# Minibinder design review: bacterial thioesterase

The target is a bacterial thioesterase.

Target sequence: MNNNKIFIIDIEVRFRDLDALGHVNNAVFFTYFEEGRKNFSKKVFKVSNPSEFSFIMAHISCDYLKPVRLADRLKLQMWVKKIGKKSFDFDYKLVDRSDESKVYATGASVQVCYDYKEDKSIAVPDEMREKLSEYLKH

Starting binder sequence: MPRPRMRRFRIVARVADAGGSDVLYPILTMRIPRFTDEDRAAVRDFLALHYLNTDGEPATDVEIRSVRES

Co-folded model of the target and the binder:
Amino acid sequence: MNNNKIFIIDIEVRFRDLDALGHVNNAVFFTYFEEGRKNFSKKVFKVSNPSEFSFIMAHISCDYLKPVRLADRLKLQMWVKKIGKKSFDFDYKLVDRSDESKVYATGASVQVCYDYKEDKSIAVPDEMREKLSEYLKH
Amino acid sequence: MPRPRMRRFRIVARVADAGGSDVLYPILTMRIPRFTDEDRAAVRDFLALHYLNTDGEPATDVEIRSVRES
């Protein structure tokens, strides 16, 4: 039985997100994905300070499928694609709140567990791995 | 009217704090028809505000090192 969780937050499009054509600027989608990671950290990892959360984002990607306008009501779906030895991958899907088949963008990110004091990568801590595993999509 | 062809751009950036002691090289991939000066500015803004911001302060040194179609 497939029982992996999907983490969901609402995304509010702001006027400052828009370009002169009234569409959300391409790089702002990375900001929406980062809002997801911040909320995931707060609600799933139970941390509120980035320095308590020992990972860095090594890579982030976005495929732009539909333009987003001010009136669009969005939600972000995210889950764990892969848990490596020192890293873990999130997948992202930005959809309409009322119609999840209307996909505006997809994305992915690779986070590397990192010790800021030692300035080096470290293994994914067991507690973090257990929590990430709840969202792992097979 | 035909849809613009989607192209894949790989952006390598350098992000450092004010002292330059913490330097990281994040990679961003964007699948978009064109990578414009507006896109470059917005990527810089994203990294400055959201990457290496440990105390709520923006990163002070963000440089786009390369943009290559991949």

All structures and binding effects described here come from computation, not measurement.

## 1. Positions 29 and 31

The first candidate changes T to E at position 29 and R to I at position 31, and is superior to the start by the score. Both sit in the binder's second strand, which pairs with a target strand. E29 keeps threonine's hydrogen bond to target H59 and now also lies against that histidine, a plausible partner for a longer, acidic side chain. I31 rests on target D63 as arginine did. Neither mutation is tested alone, and both carry forward.

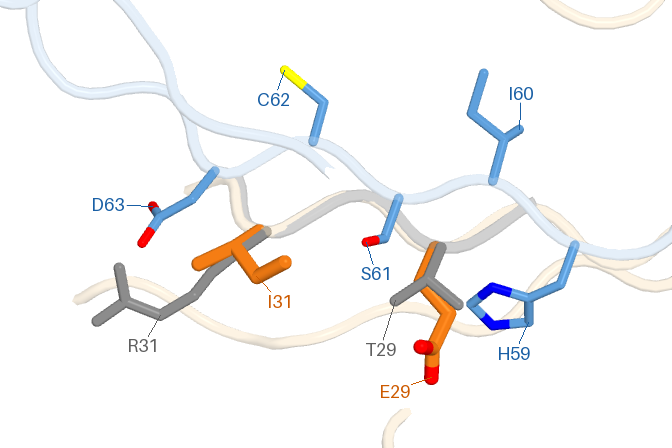
T to E at position 29 and R to I at position 31, with old side chains gray, new ones orange and target H59 through D63 blue. These views use one predicted model apiece and draw its polar contacts as dashes; the text counts only contacts that most of the models share.

## 2. Position 39

Changing D to L at position 39, in the binder's helix, is expected to hurt badly. Aspartate hydrogen-bonds to target N26, whereas with leucine the binder cannot be placed reliably. Leucine's shape may fit poorly here, but there are no dependable new contacts to confirm that. The binder keeps D39.

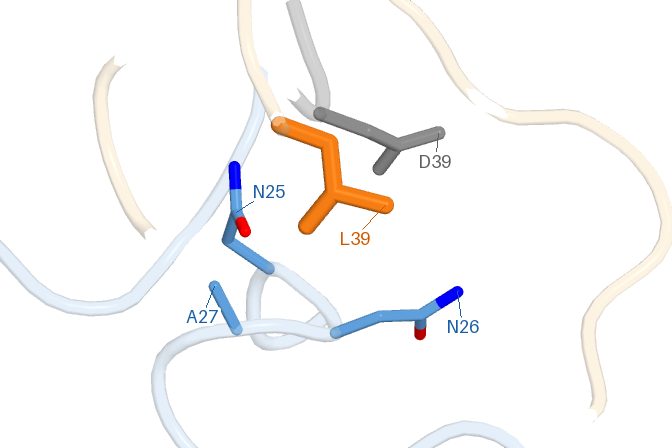
D to L at position 39, beside target N25, N26 and A27.

## 3. Positions 3 and 22

Two loop mutations, R to K at position 3 and D to N at position 22, leave this candidate level with the best design so far. K3 loses arginine's hydrogen bond to the backbone of target Y64. N22 removes a negative charge near target D119 and settles against target Y116. The effects may cancel or both be small, and neither mutation is kept.

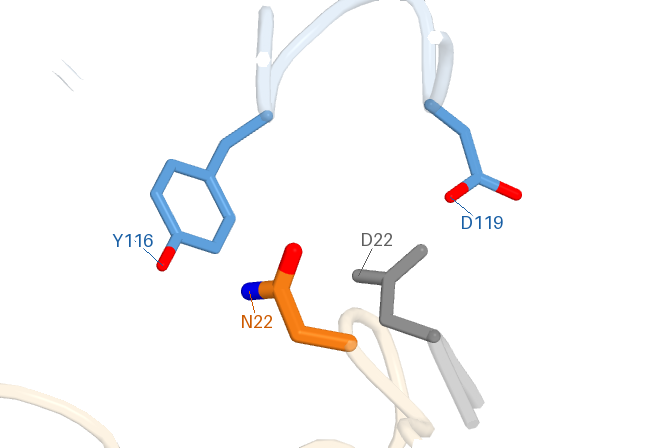
D to N at position 22, with target Y116 and D119.

## 4. Position 22

On its own, D to R at position 22 is expected to make little difference. Arginine trades the like-charge pairing with target D119 for contact with target Y114 and Y116. Elsewhere, binder Y51 meets target I56, while binder E38 comes near the similarly charged target D19. Relieving repulsion at this loop seems to buy little, and D22 stays.

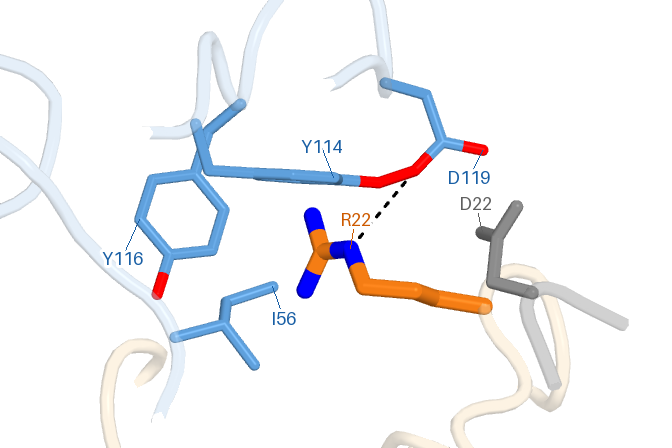
D to R at position 22, with target I56, Y114, Y116 and D119.

## 5. Positions 31 and 54

This candidate combines I to R at position 31 with T to V at position 54 and is about even by the score. R31 keeps the backbone bonds to target C62 and Y64, and V54, in the helix, lies against target Y114 and Y116 as threonine did. This hints that I31 contributes little to the first candidate's gain, although V54 could mask a loss. Neither mutation is adopted.

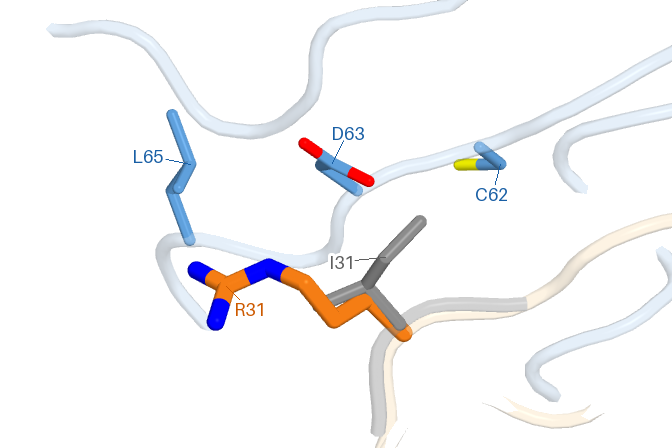
I to R at position 31, near target C62, D63 and L65.

## 6. Positions 46 and 54

With F to S at position 46 and T to F at position 54, the candidate is far inferior by the score. Binder F46 covers target F30 and T31 from the helix, while the small, polar serine only grazes them. F54 holds contact with target Y116 but loses Y114. Lost aromatic packing at position 46 is a likely cause, though not an isolated one. Both mutations are dropped.

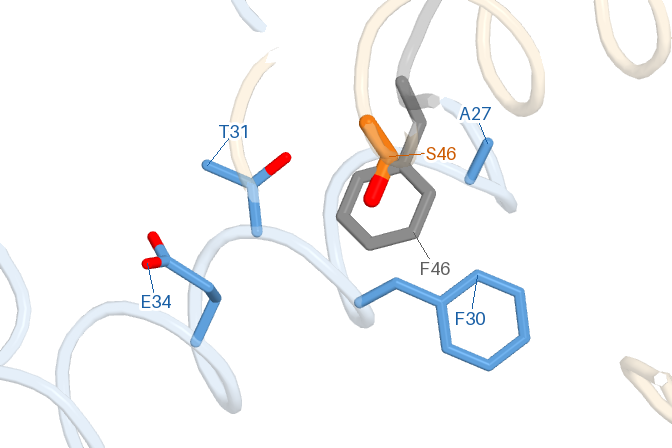
F to S at position 46, facing target A27, F30, T31 and E34.

## 7. Position 26

The mutation P to Y at position 26 is expected to hurt greatly. Proline, in the loop just before the binder's pairing strand, only brushes target M57 and A58, while tyrosine makes fuller contact with M57. Binder E38 also approaches target D19. Proline's rigid backbone may set up the strand in a way that added contact cannot replace, and it is retained.

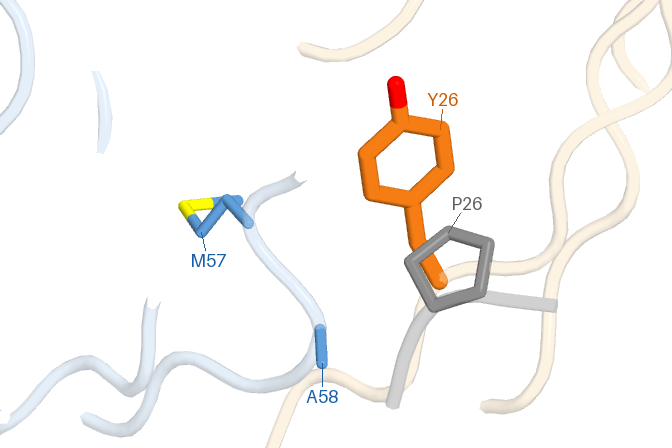
P to Y at position 26, beside target M57 and A58.

## 8. Positions 25 and 39

Pairing Y to M at position 25 with D to L at position 39 gives a far inferior candidate by the score. Beforehand, binder Y25 skims target A58 from a loop and binder D39 bonds to target N26. Afterward, the model finds no trustworthy placement. L39 alone does the same in candidate 2, so the effect of methionine is unknown. Neither mutation is kept.

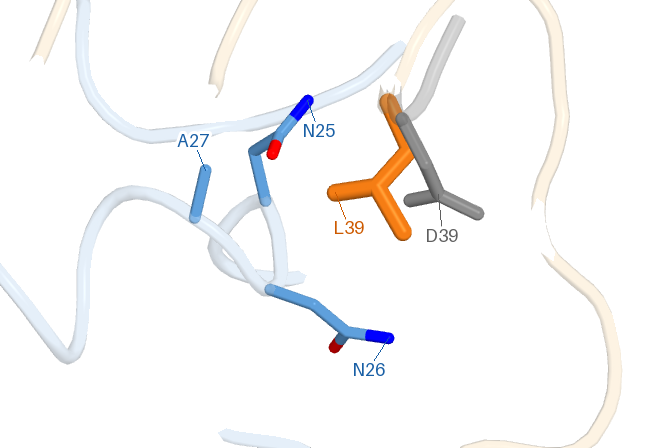
D to L at position 39, with target N25, N26 and A27.

## 9. Position 42

Changing A to G at position 42 is expected to help. Either residue makes only glancing contact with target A27, so the contacts do not explain the gain. Glycine usually costs a helix some stability, but losing the methyl group may let this one sit more comfortably against the target. G42 joins the best design so far.

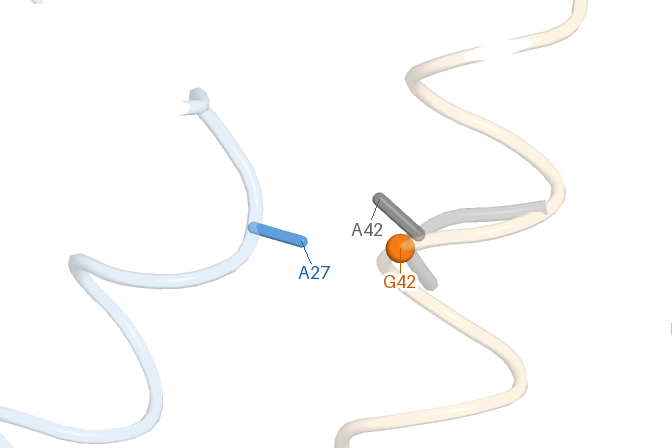
A to G at position 42, opposite target A27.

## 10. Positions 31 and 55

The candidate with I to R at position 31 and D to F at position 55 is superior by the score. In the helix, F55 lies against target Y116, which aspartate hardly reached, and pairing two aromatic rings is plausibly favorable. R31 stays against target D63 but lacks the backbone bond to Y64.

Elsewhere, binder R8 gains a salt bridge to target D63, and binder I32 and H50 reach target N26 and M57, respectively. Hydrogen bonds from binder E29 to target H59 and from binder Y51 to the target M57 backbone disappear. The gain cannot be assigned to one mutation, and both carry forward.

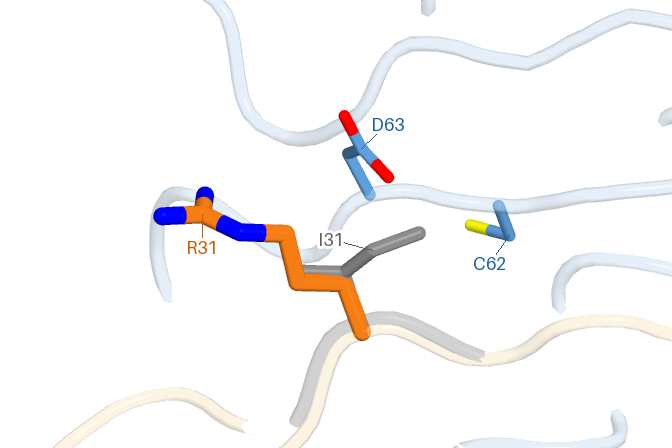
I to R at position 31, beside target C62 and D63.

## 11. Positions 26 and 28

Together, P to W at position 26 and L to W at position 28 are expected to hurt severely. W26 contacts target M57, and W28 takes leucine's place against target F30 and I60. However, binder I27 loses its backbone bond to target A58, and binder L24 leaves target I56. Added bulk, the loss of proline or both may distort the start of the strand. Both mutations are discarded.

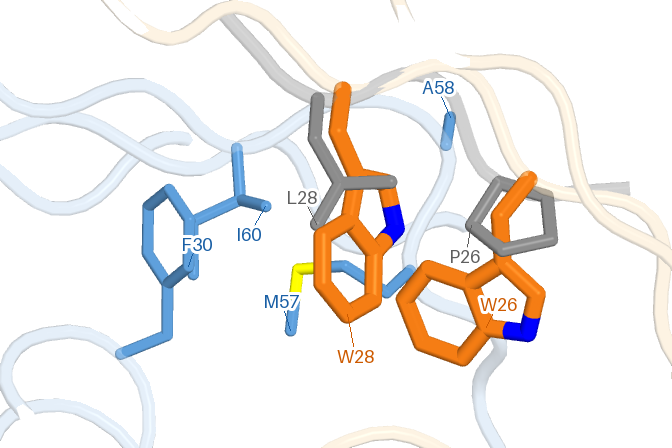
P to W at position 26 and L to W at position 28, with target F30, M57, A58 and I60.

## 12. Position 6

The score is essentially unmoved by M to L at position 6. Either loop residue scarcely reaches target Y64. The salt bridge to target D63 passes from binder R8 to R31, which suggests that either arginine can serve. M6 remains.

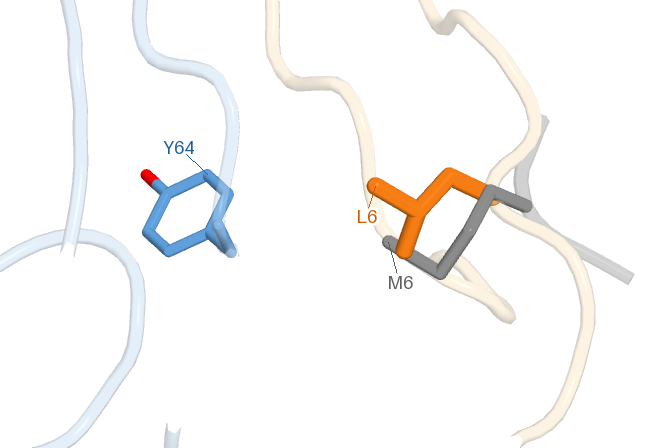
M to L at position 6, near target Y64.

## 13. Position 37

Changing D to E at position 37 is expected to be neutral. This helix position keeps its charge and has no lasting contact with the target in either form. The best design so far is unchanged.

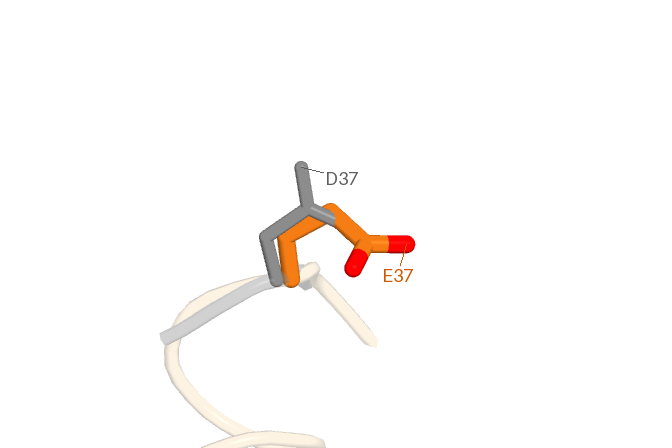
D to E at position 37, with no target residue close enough to draw.

## 14. Positions 39 and 43

This candidate carries D to V at position 39 and V to A at position 43, and roughly ties the best design so far. V39 gives up the hydrogen bond to target N26 and only skims N25 through A27. A43, like valine before it, brushes target A27. Binder M30 and I32 leave target Y64 as binder P33 meets it. The bond to N26 thus appears dispensable in this setting. Neither mutation is kept.

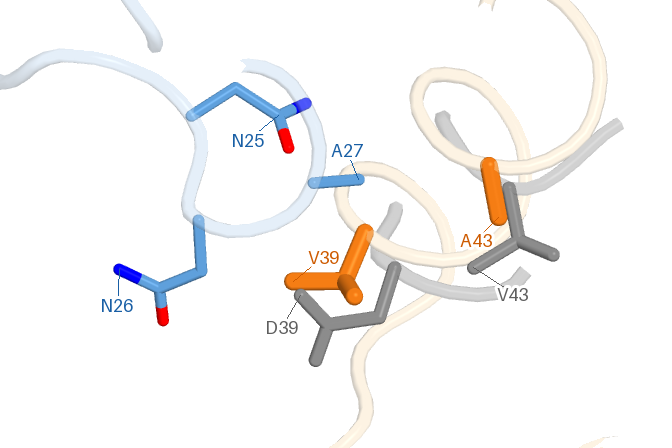
D to V at position 39 and V to A at position 43, with target N25, N26 and A27.

## 15. Positions 29 and 39

Little change is expected from E to V at position 29 with D to I at position 39. V29 preserves the strand pairing and the contacts with target H59 and S61. I39 loses the bond to target N26, as V39 does. Leucine's poor showing may therefore reflect its different branching, though valine and isoleucine are tested alongside other mutations and with G42 present. The binder keeps E29 and D39.

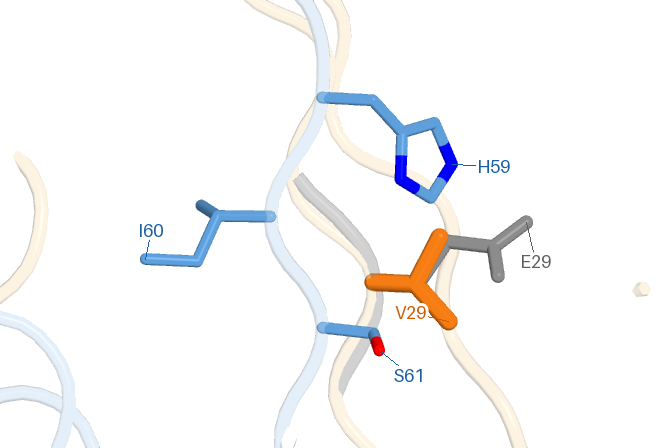
E to V at position 29, beside target H59, I60 and S61.

## 16. Positions 26 and 46

Combining P to N at position 26 with F to W at position 46 is inferior by the score. Binder N26 has no lasting target contact, where proline had a faint one. W46 still covers target F30 and T31, exchanges M57 for I60 and hydrogen-bonds to E34. Candidate 7 makes the missing proline a plausible cause, leaving tryptophan's own effect unresolved. Neither mutation is adopted.

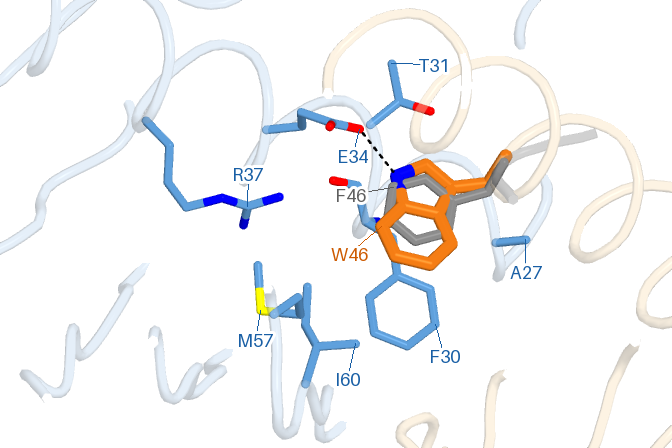
F to W at position 46, with target residues including F30, T31, E34, M57 and I60.

## The best design and what the target favors

Candidate 10 is the overall best and is far superior to the start by the score, with a confidently predicted interface. Its net mutations are T to E at position 29, A to G at position 42 and D to F at position 55.

Final binder sequence: MPRPRMRRFRIVARVADAGGSDVLYPILEMRIPRFTDEDRAGVRDFLALHYLNTFGEPATDVEIRSVRES

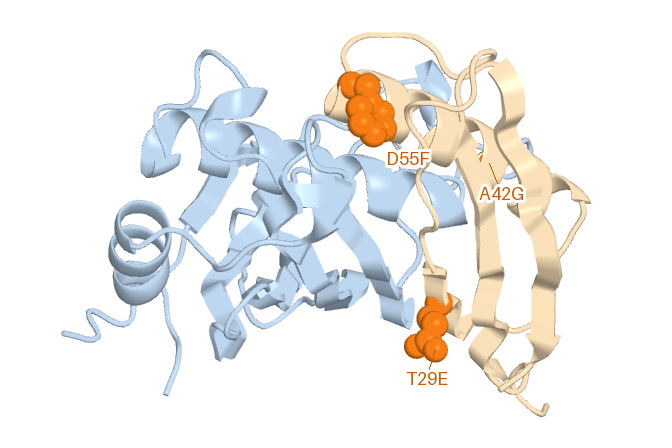
The final complex, with the target pale blue, the binder pale orange and side chains that differ from the start as orange spheres.

The predictions favor a binder strand, positions 27 to 31, whose backbone pairs with target A58 through C62. Hydrophobic binder residues L28, M30 and I32 cover target N26, F30, I60 and Y64. Side chains on the strand's other face seem freer, with glutamate or valine accepted at position 29 and arginine or isoleucine at position 31.

On the binder's helix, the favored arrangement has aromatic F46 over target F30 and T31, H50 hydrogen-bonded to target E34, glycine at position 42 opposite target A27, and F55 against target Y116. Binder position 39 accepts aspartate and, in the later candidates, valine or isoleucine.

The predictions argue most directly against leucine at binder position 39 and against replacing P26 with tyrosine, and every candidate lacking that proline fares worse. Serine at position 46 and tryptophan at position 28 are also best avoided, although the evidence for each comes only from paired mutations.